Designing a minibinder for a GYD domain-containing protein

The target is a GYD domain-containing protein from Candidatus Bathyarchaeota archaeon.

Target sequence: MHFILLFKFRGKPPRDLAERVEELSRRPPPGFKPYGFYWTLGSLDAVWHVEAESVPEALLAALRFREIADVEVLPALPLGEVSRLLEKPD

Starting binder: GREERKAAIIAEARRVAADPTPPTKEEFLRIVNELIDLGLLDDAEWFIRQNADAADRMARDPNQDGSFKLTPTQ

All structures and outcomes described here are computed; none has been measured.

1. Is editing the binder's Ile48 to His and Asp56 to Tyr likely to hurt the interaction? Yes, predicted binding is far worse than at the start. Ile48 rests against target Pro56 and Leu59, while Asp56 touches target Ser54 and hydrogen-bonds to the backbone of target Val55. The mutant has no reliable bound pose. A polar ring may suit the greasy patch poorly, and tyrosine may be too bulky to replace aspartate.

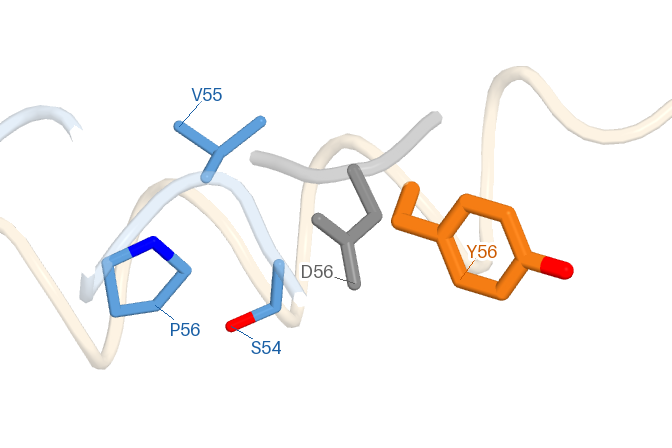
Asp56 to Tyr overlaid on the earlier pose, with the old side chain gray, the new one orange, and target Ser54, Val55 and Pro56 blue. Dashes in these pictures mark polar contacts in a single prediction; the discussion ignores those that don't recur across predictions.

2. Do Glu45 to Ile and Ala59 to Lys leave the binder better or worse than the current lead, still the starting design? Far worse, by prediction. Glu45 lies against target Leu60 and Ala59 against target Pro75, but the mutant cannot be placed with confidence. Lysine may be too long and charged for alanine's spot, although either edit could be responsible.

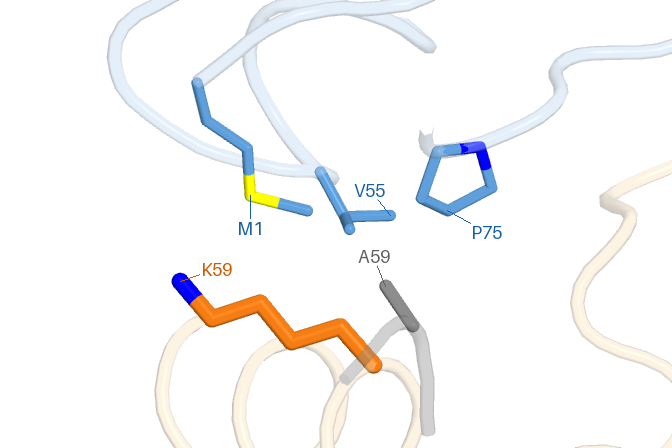
Ala59 to Lys beside target Met1, Val55 and Pro75.

3. Is predicted binding impaired by Asp56 to Asn and Pro72 to Ser? Not at all; it is enhanced, and this mutant becomes the current lead. Asn56 keeps the hydrogen bond to target Val55 and also nestles against that residue. Pro72 only grazes the target, whereas Ser72 meets target Arg10 and forms a backbone hydrogen bond to target Asp70. These gains may outweigh losses elsewhere, including the salt bridge from binder Arg49 to target Glu57.

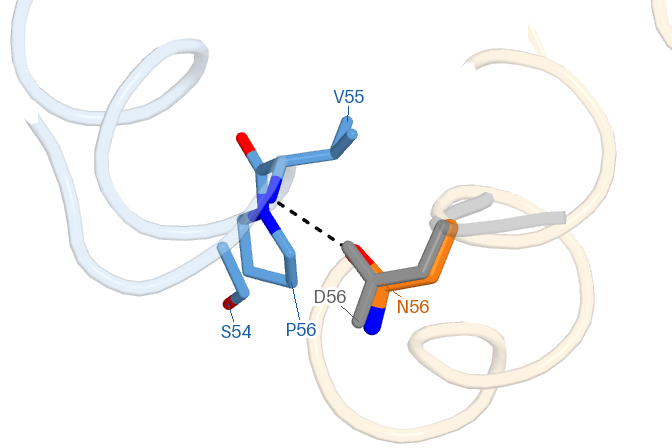
Asp56 to Asn beside target Ser54, Val55 and Pro56.

4. Would Phe28 to Arg and Ala44 to Glu be a step backward? Yes, predicted binding worsens sharply. In the current lead, Phe28 leans on target Leu59 and Ala44 just brushes target Leu63. No convincing complex emerges for the mutant, perhaps because both edits put charges beside leucines, which offer nothing to compensate for displaced water.

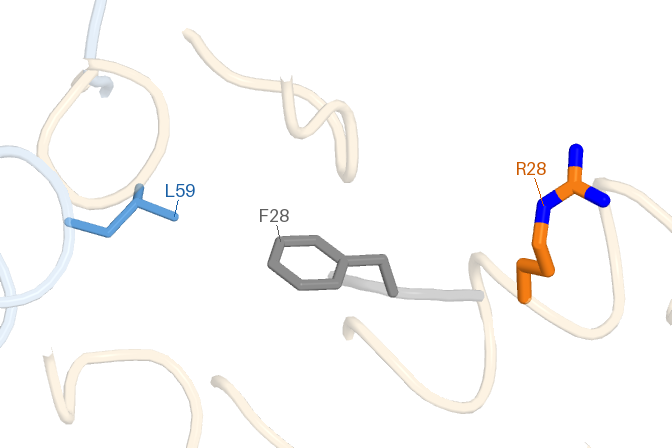
Phe28 to Arg overlaid on the earlier pose, beside target Leu59.

5. Are Asn56 to Thr and Ala59 to Phe likely to hurt the interaction? Yes, the predicted harm is large. Asn56 hydrogen-bonds to the backbone of target Val55 and Ala59 touches target Pro75; the mutant's placement is uncertain. Threonine may not reach that backbone, and phenylalanine may crowd a space suited to a methyl group.

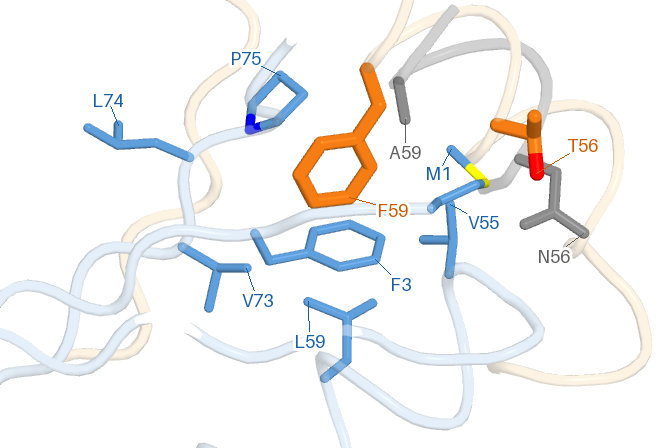
Ala59 to Phe and Asn56 to Thr among target Met1, Phe3, Val55, Leu59 and Pro75.

6. Is the binder better or worse with Phe28 to Tyr and Leu70 to Glu? Much worse, the prediction says. Phe28 contacts target Leu59, and Leu70, on the binder's strand, covers target Leu59 and Ala62 while pairing backbones with target Val71. The mutant finds no dependable pose. Burying glutamate there is a plausible cause, though tyrosine may contribute.

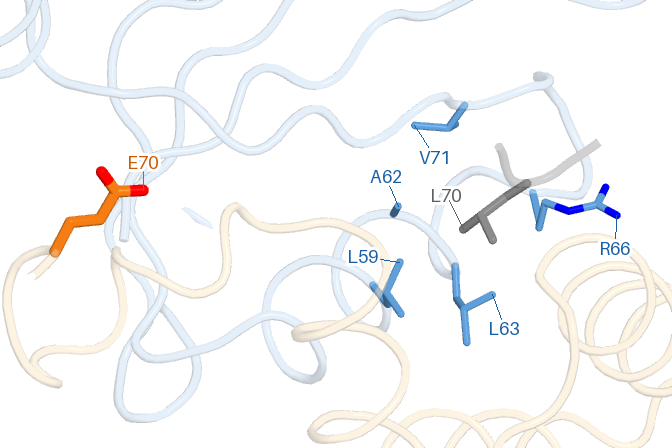
Leu70 to Glu overlaid on the earlier pose, near target Leu59, Ala62, Leu63 and Val71.

7. Do Ile36 to Ala and Ala55 to Leu impair predicted binding? No, they enhance it, and both enter the current lead. Ala36 gives up isoleucine's contact with target Leu63 but still touches target Arg66. Binder Leu55 offers target Val55 a larger nonpolar surface than alanine does, which may explain the gain. Binder Arg49 also recovers its salt bridge, and binder Ala52 its contact with target Pro56.

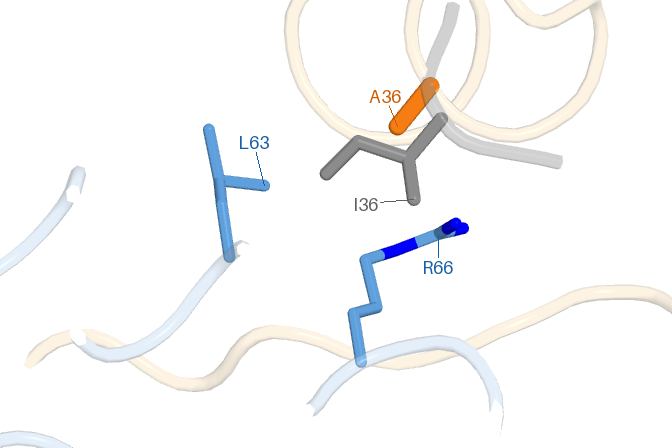
Ile36 to Ala beside target Leu63 and Arg66.

8. Would Ala59 to Gln and Gly66 to Ile set this binder back? Yes, modelled binding worsens greatly. Gln59 adds target Met1 and Val55 to alanine's contact with target Pro75, and Ile66 presses on that proline, which glycine only skims. These added contacts do not explain the loss. Burying a polar amide or restricting the binder's loop might be costly.

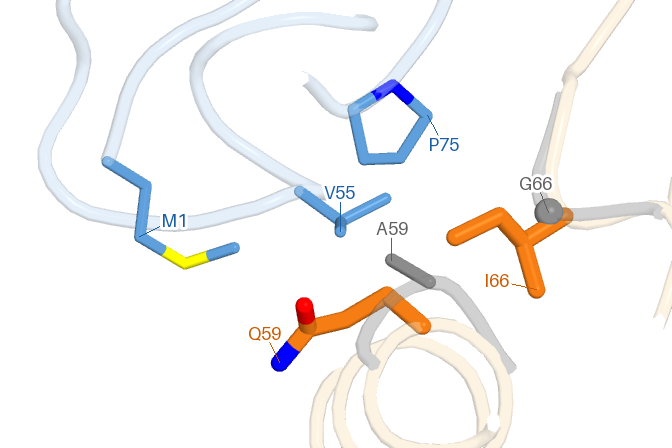
Ala59 to Gln and Gly66 to Ile beside target Met1, Val55 and Pro75.

9. Should we expect Ile48 to Lys and Pro62 to Ile to hurt? Yes, they are predicted to hurt badly. Ile48 sits on target Pro56 and Leu59, and the binder's loop residue Pro62 on target Leu85. The mutant yields no trustworthy pose. A charge on that nonpolar patch is a likely problem, and losing proline may also loosen the loop.

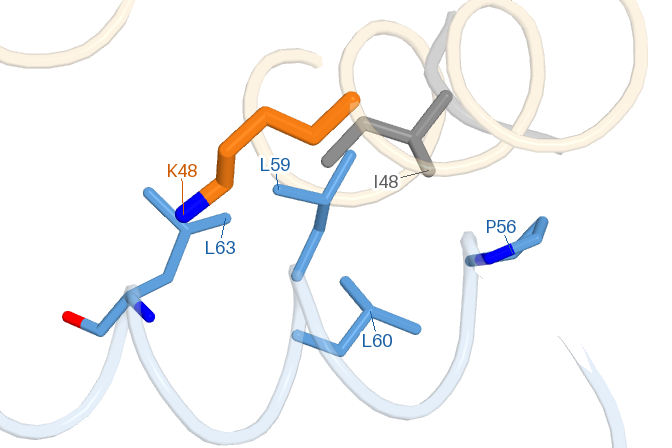
Ile48 to Lys overlaid on the earlier pose, near target Pro56, Leu59, Leu60 and Leu63.

10. Do Ile48 to Leu and Lys69 to Glu make the binder better or worse? Neither; predicted binding looks about equal, so the current lead stays. Leu48 keeps isoleucine's partners and adds target Leu60, while Glu69 largely loses lysine's contact with target Glu72. Position 48 seems to tolerate a similar hydrophobic side chain, although opposing effects could be cancelling.

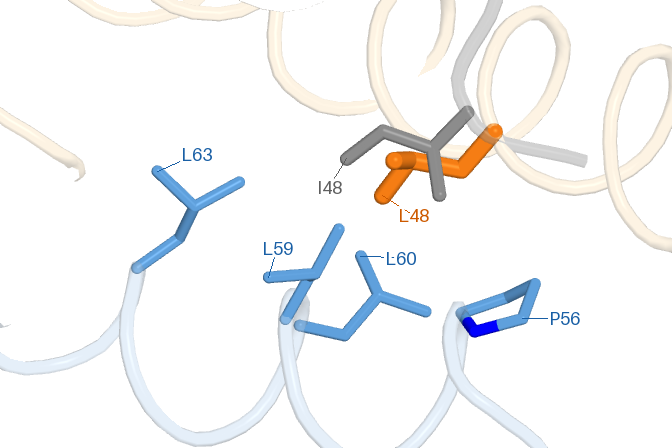
Ile48 to Leu beside target Pro56, Leu59, Leu60 and Leu63.

11. Is modelled binding impaired by Phe28 to Tyr and Ser72 to Asn? Yes, it is impaired. Tyr28 fails to hold phenylalanine's contact with target Leu59, and Asn72 only brushes target Arg10, where serine rests steadily. Even an added hydroxyl may be unwelcome at position 28, but the two effects cannot be separated.

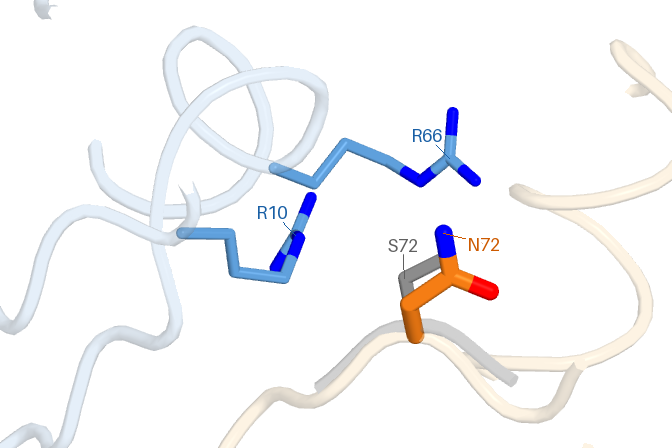
Ser72 to Asn beside target Arg10 and Arg66.

12. Would Ser67 to Tyr and Ser72 to Ala be a step backward? Yes, predicted binding worsens. Tyr67 still lies along target Glu72 and Leu74 but loses serine's hydrogen bond to that glutamate. Binder Ala72 hardly reaches target Arg10. Both loop positions may favor a small side chain carrying a hydroxyl.

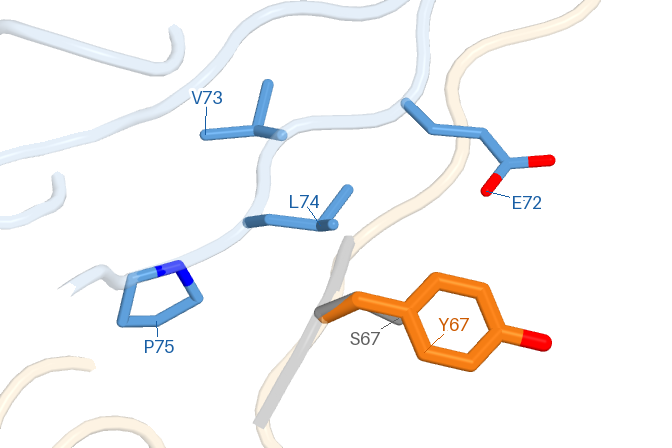
Ser67 to Tyr beside target Glu72, Val73, Leu74 and Pro75.

13. Are Phe28 to Asn and Ala59 to Ser likely to harm the interaction? Yes, severely, according to the prediction. Asn28 has no lasting contact with target Leu59, while Ser59 still touches target Pro75. Losing the aromatic ring is the more visible explanation, though serine's polarity may also be a poor match for proline.

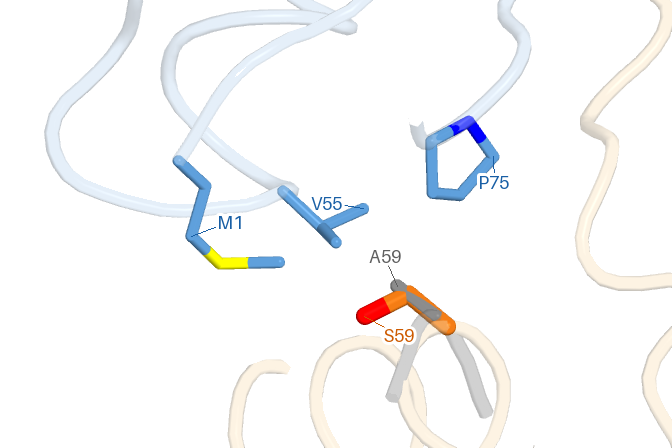
Ala59 to Ser beside target Met1, Val55 and Pro75.

14. Does the binder fare better or worse with Asp37 to Ser and Glu45 to Arg? Worse, as modelled. Ser37 loses aspartate's salt bridge to target Arg66. Arg45 touches target Leu60 as glutamate does, but nearby binder Arg49 loses its bridge to target Glu57. The missing charge pairs may account for the decline.

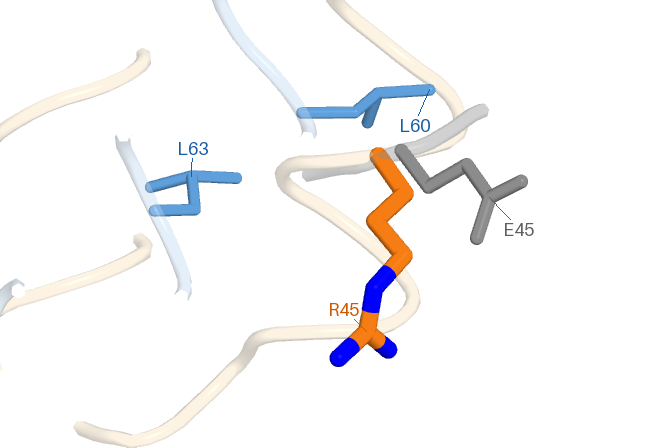
Glu45 to Arg beside target Leu60 and Leu63.

15. Is predicted binding impaired by Asn33 to Glu and Thr71 to Arg? No, it improves, and this mutant becomes the current lead. Glu33 lies against target Arg66 in place of asparagine's backbone hydrogen bond. Arg71 keeps threonine's backbone bond to that arginine but leaves target Asp70. Binder Val32, Ile48 and Leu70 gain contacts with target Leu63, Leu60 and Arg66, respectively, so the benefit may come from a closer overall fit.

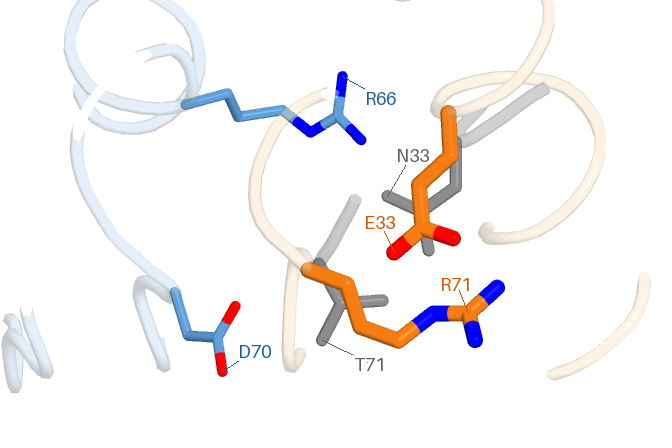
Thr71 to Arg and Asn33 to Glu beside target Arg66 and Asp70.

16. Would Arg49 to Phe and Leu70 to Asp be a step backward? Yes, a large one in predicted binding. Arg49 pairs with target Glu57, and Leu70 now nestles against target Ala62, Leu63 and Arg66. The mutant has no credible bound arrangement, plausibly because it removes a salt bridge and pushes a charge into a largely hydrophobic site.

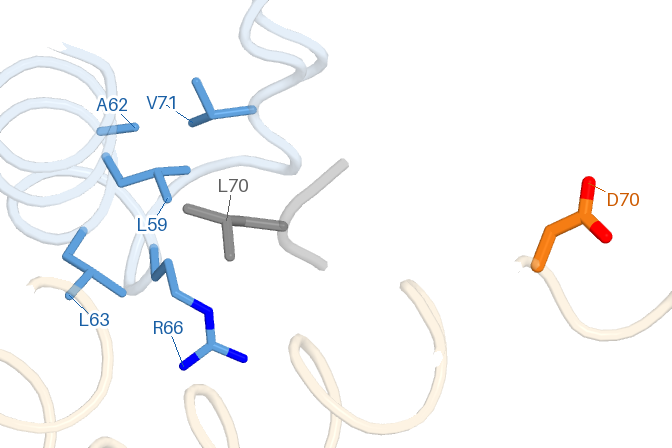
Leu70 to Asp overlaid on the earlier pose, near target Ala62, Leu63, Arg66 and Val71.

17. Are Arg71 to Gly and Ser72 to Pro likely to hurt? Yes, binding is expected to weaken. Gly71 loses the backbone hydrogen bond to target Arg66. Pro72 still touches target Arg10 but lacks serine's hydrogen bonds to target Arg66 and Asp70. Proline has neither a hydroxyl nor a backbone NH, and glycine adds flexibility, so the binder's tail may be less well anchored.

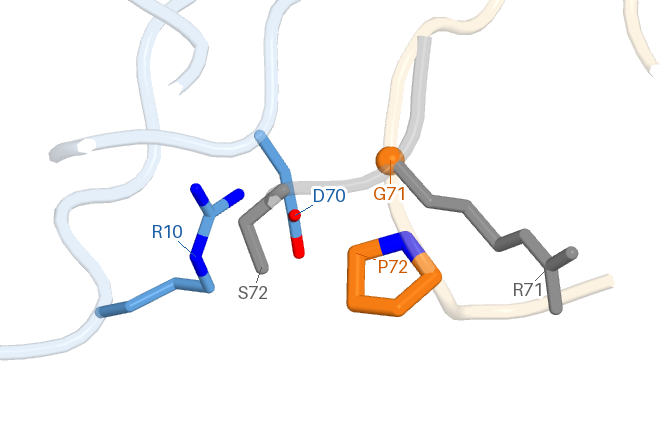
Ser72 to Pro and Arg71 to Gly near target Arg10 and Asp70, with the old binder overlaid on the new pose.

18. Do Glu33 to Asn and Ser72 to Pro leave the binder better or worse than the current lead? Worse, by prediction. Both restore starting residues. Asn33 hydrogen-bonds to target Arg66, but Pro72 again forfeits serine's hydrogen bonds, and the contacts recently gained by binder Val32, Ile48 and Leu70 disappear. This fits a role for Ser72 without isolating it.

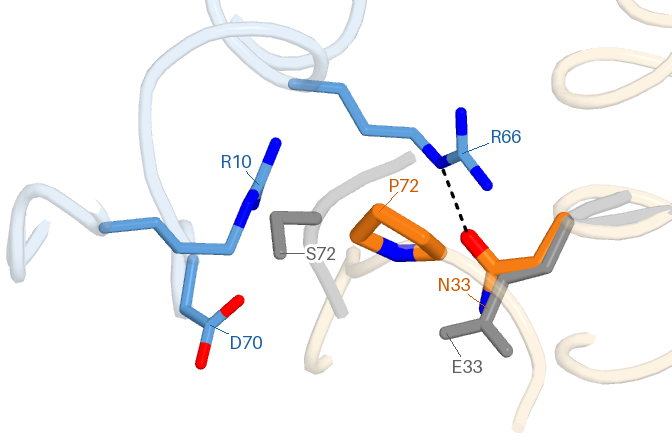
Ser72 to Pro and Glu33 to Asn near target Arg10, Arg66 and Asp70, with the old binder overlaid on the new pose.

The best design is mutant 15, predicted to bind far better than the start. It carries Asn33 to Glu, Ile36 to Ala, Ala55 to Leu, Asp56 to Asn, Thr71 to Arg and Pro72 to Ser.

Final binder: GREERKAAIIAEARRVAADPTPPTKEEFLRIVEELADLGLLDDAEWFIRQNADALNRMARDPNQDGSFKLRSTQ

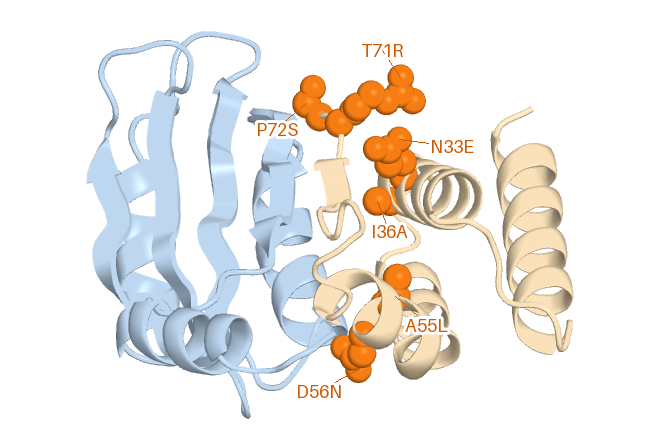
The final complex, with the target pale blue, the binder pale orange, and side chains that differ from the start as orange spheres.

What does this target want? Since edits always come in pairs, each preference is an inference. The predictions favor hydrophobic cover for the target helix from Val55 to Leu63, supplied by binder Phe28, Val32, Leu55, Phe68, Leu70 and isoleucine or leucine at 48. Binder Phe68 and Leu70 also pair backbones with target Val73 and Val71, while a small, nonpolar Ala59 fits against target Pro75.

Around that core, the predictions favor short polar side chains: Asn56 for the backbone of target Val55, Ser67 for target Glu72, and Ser72 for target Asp70. They also favor complementary charges, with binder Glu33 and Asp37 near target Arg66 and binder Arg49 facing target Glu57. They argue against charged or polar replacements at binder positions 28, 48 and 70, anything larger or more polar at 59, and edits that give up the serines' hydrogen bonds.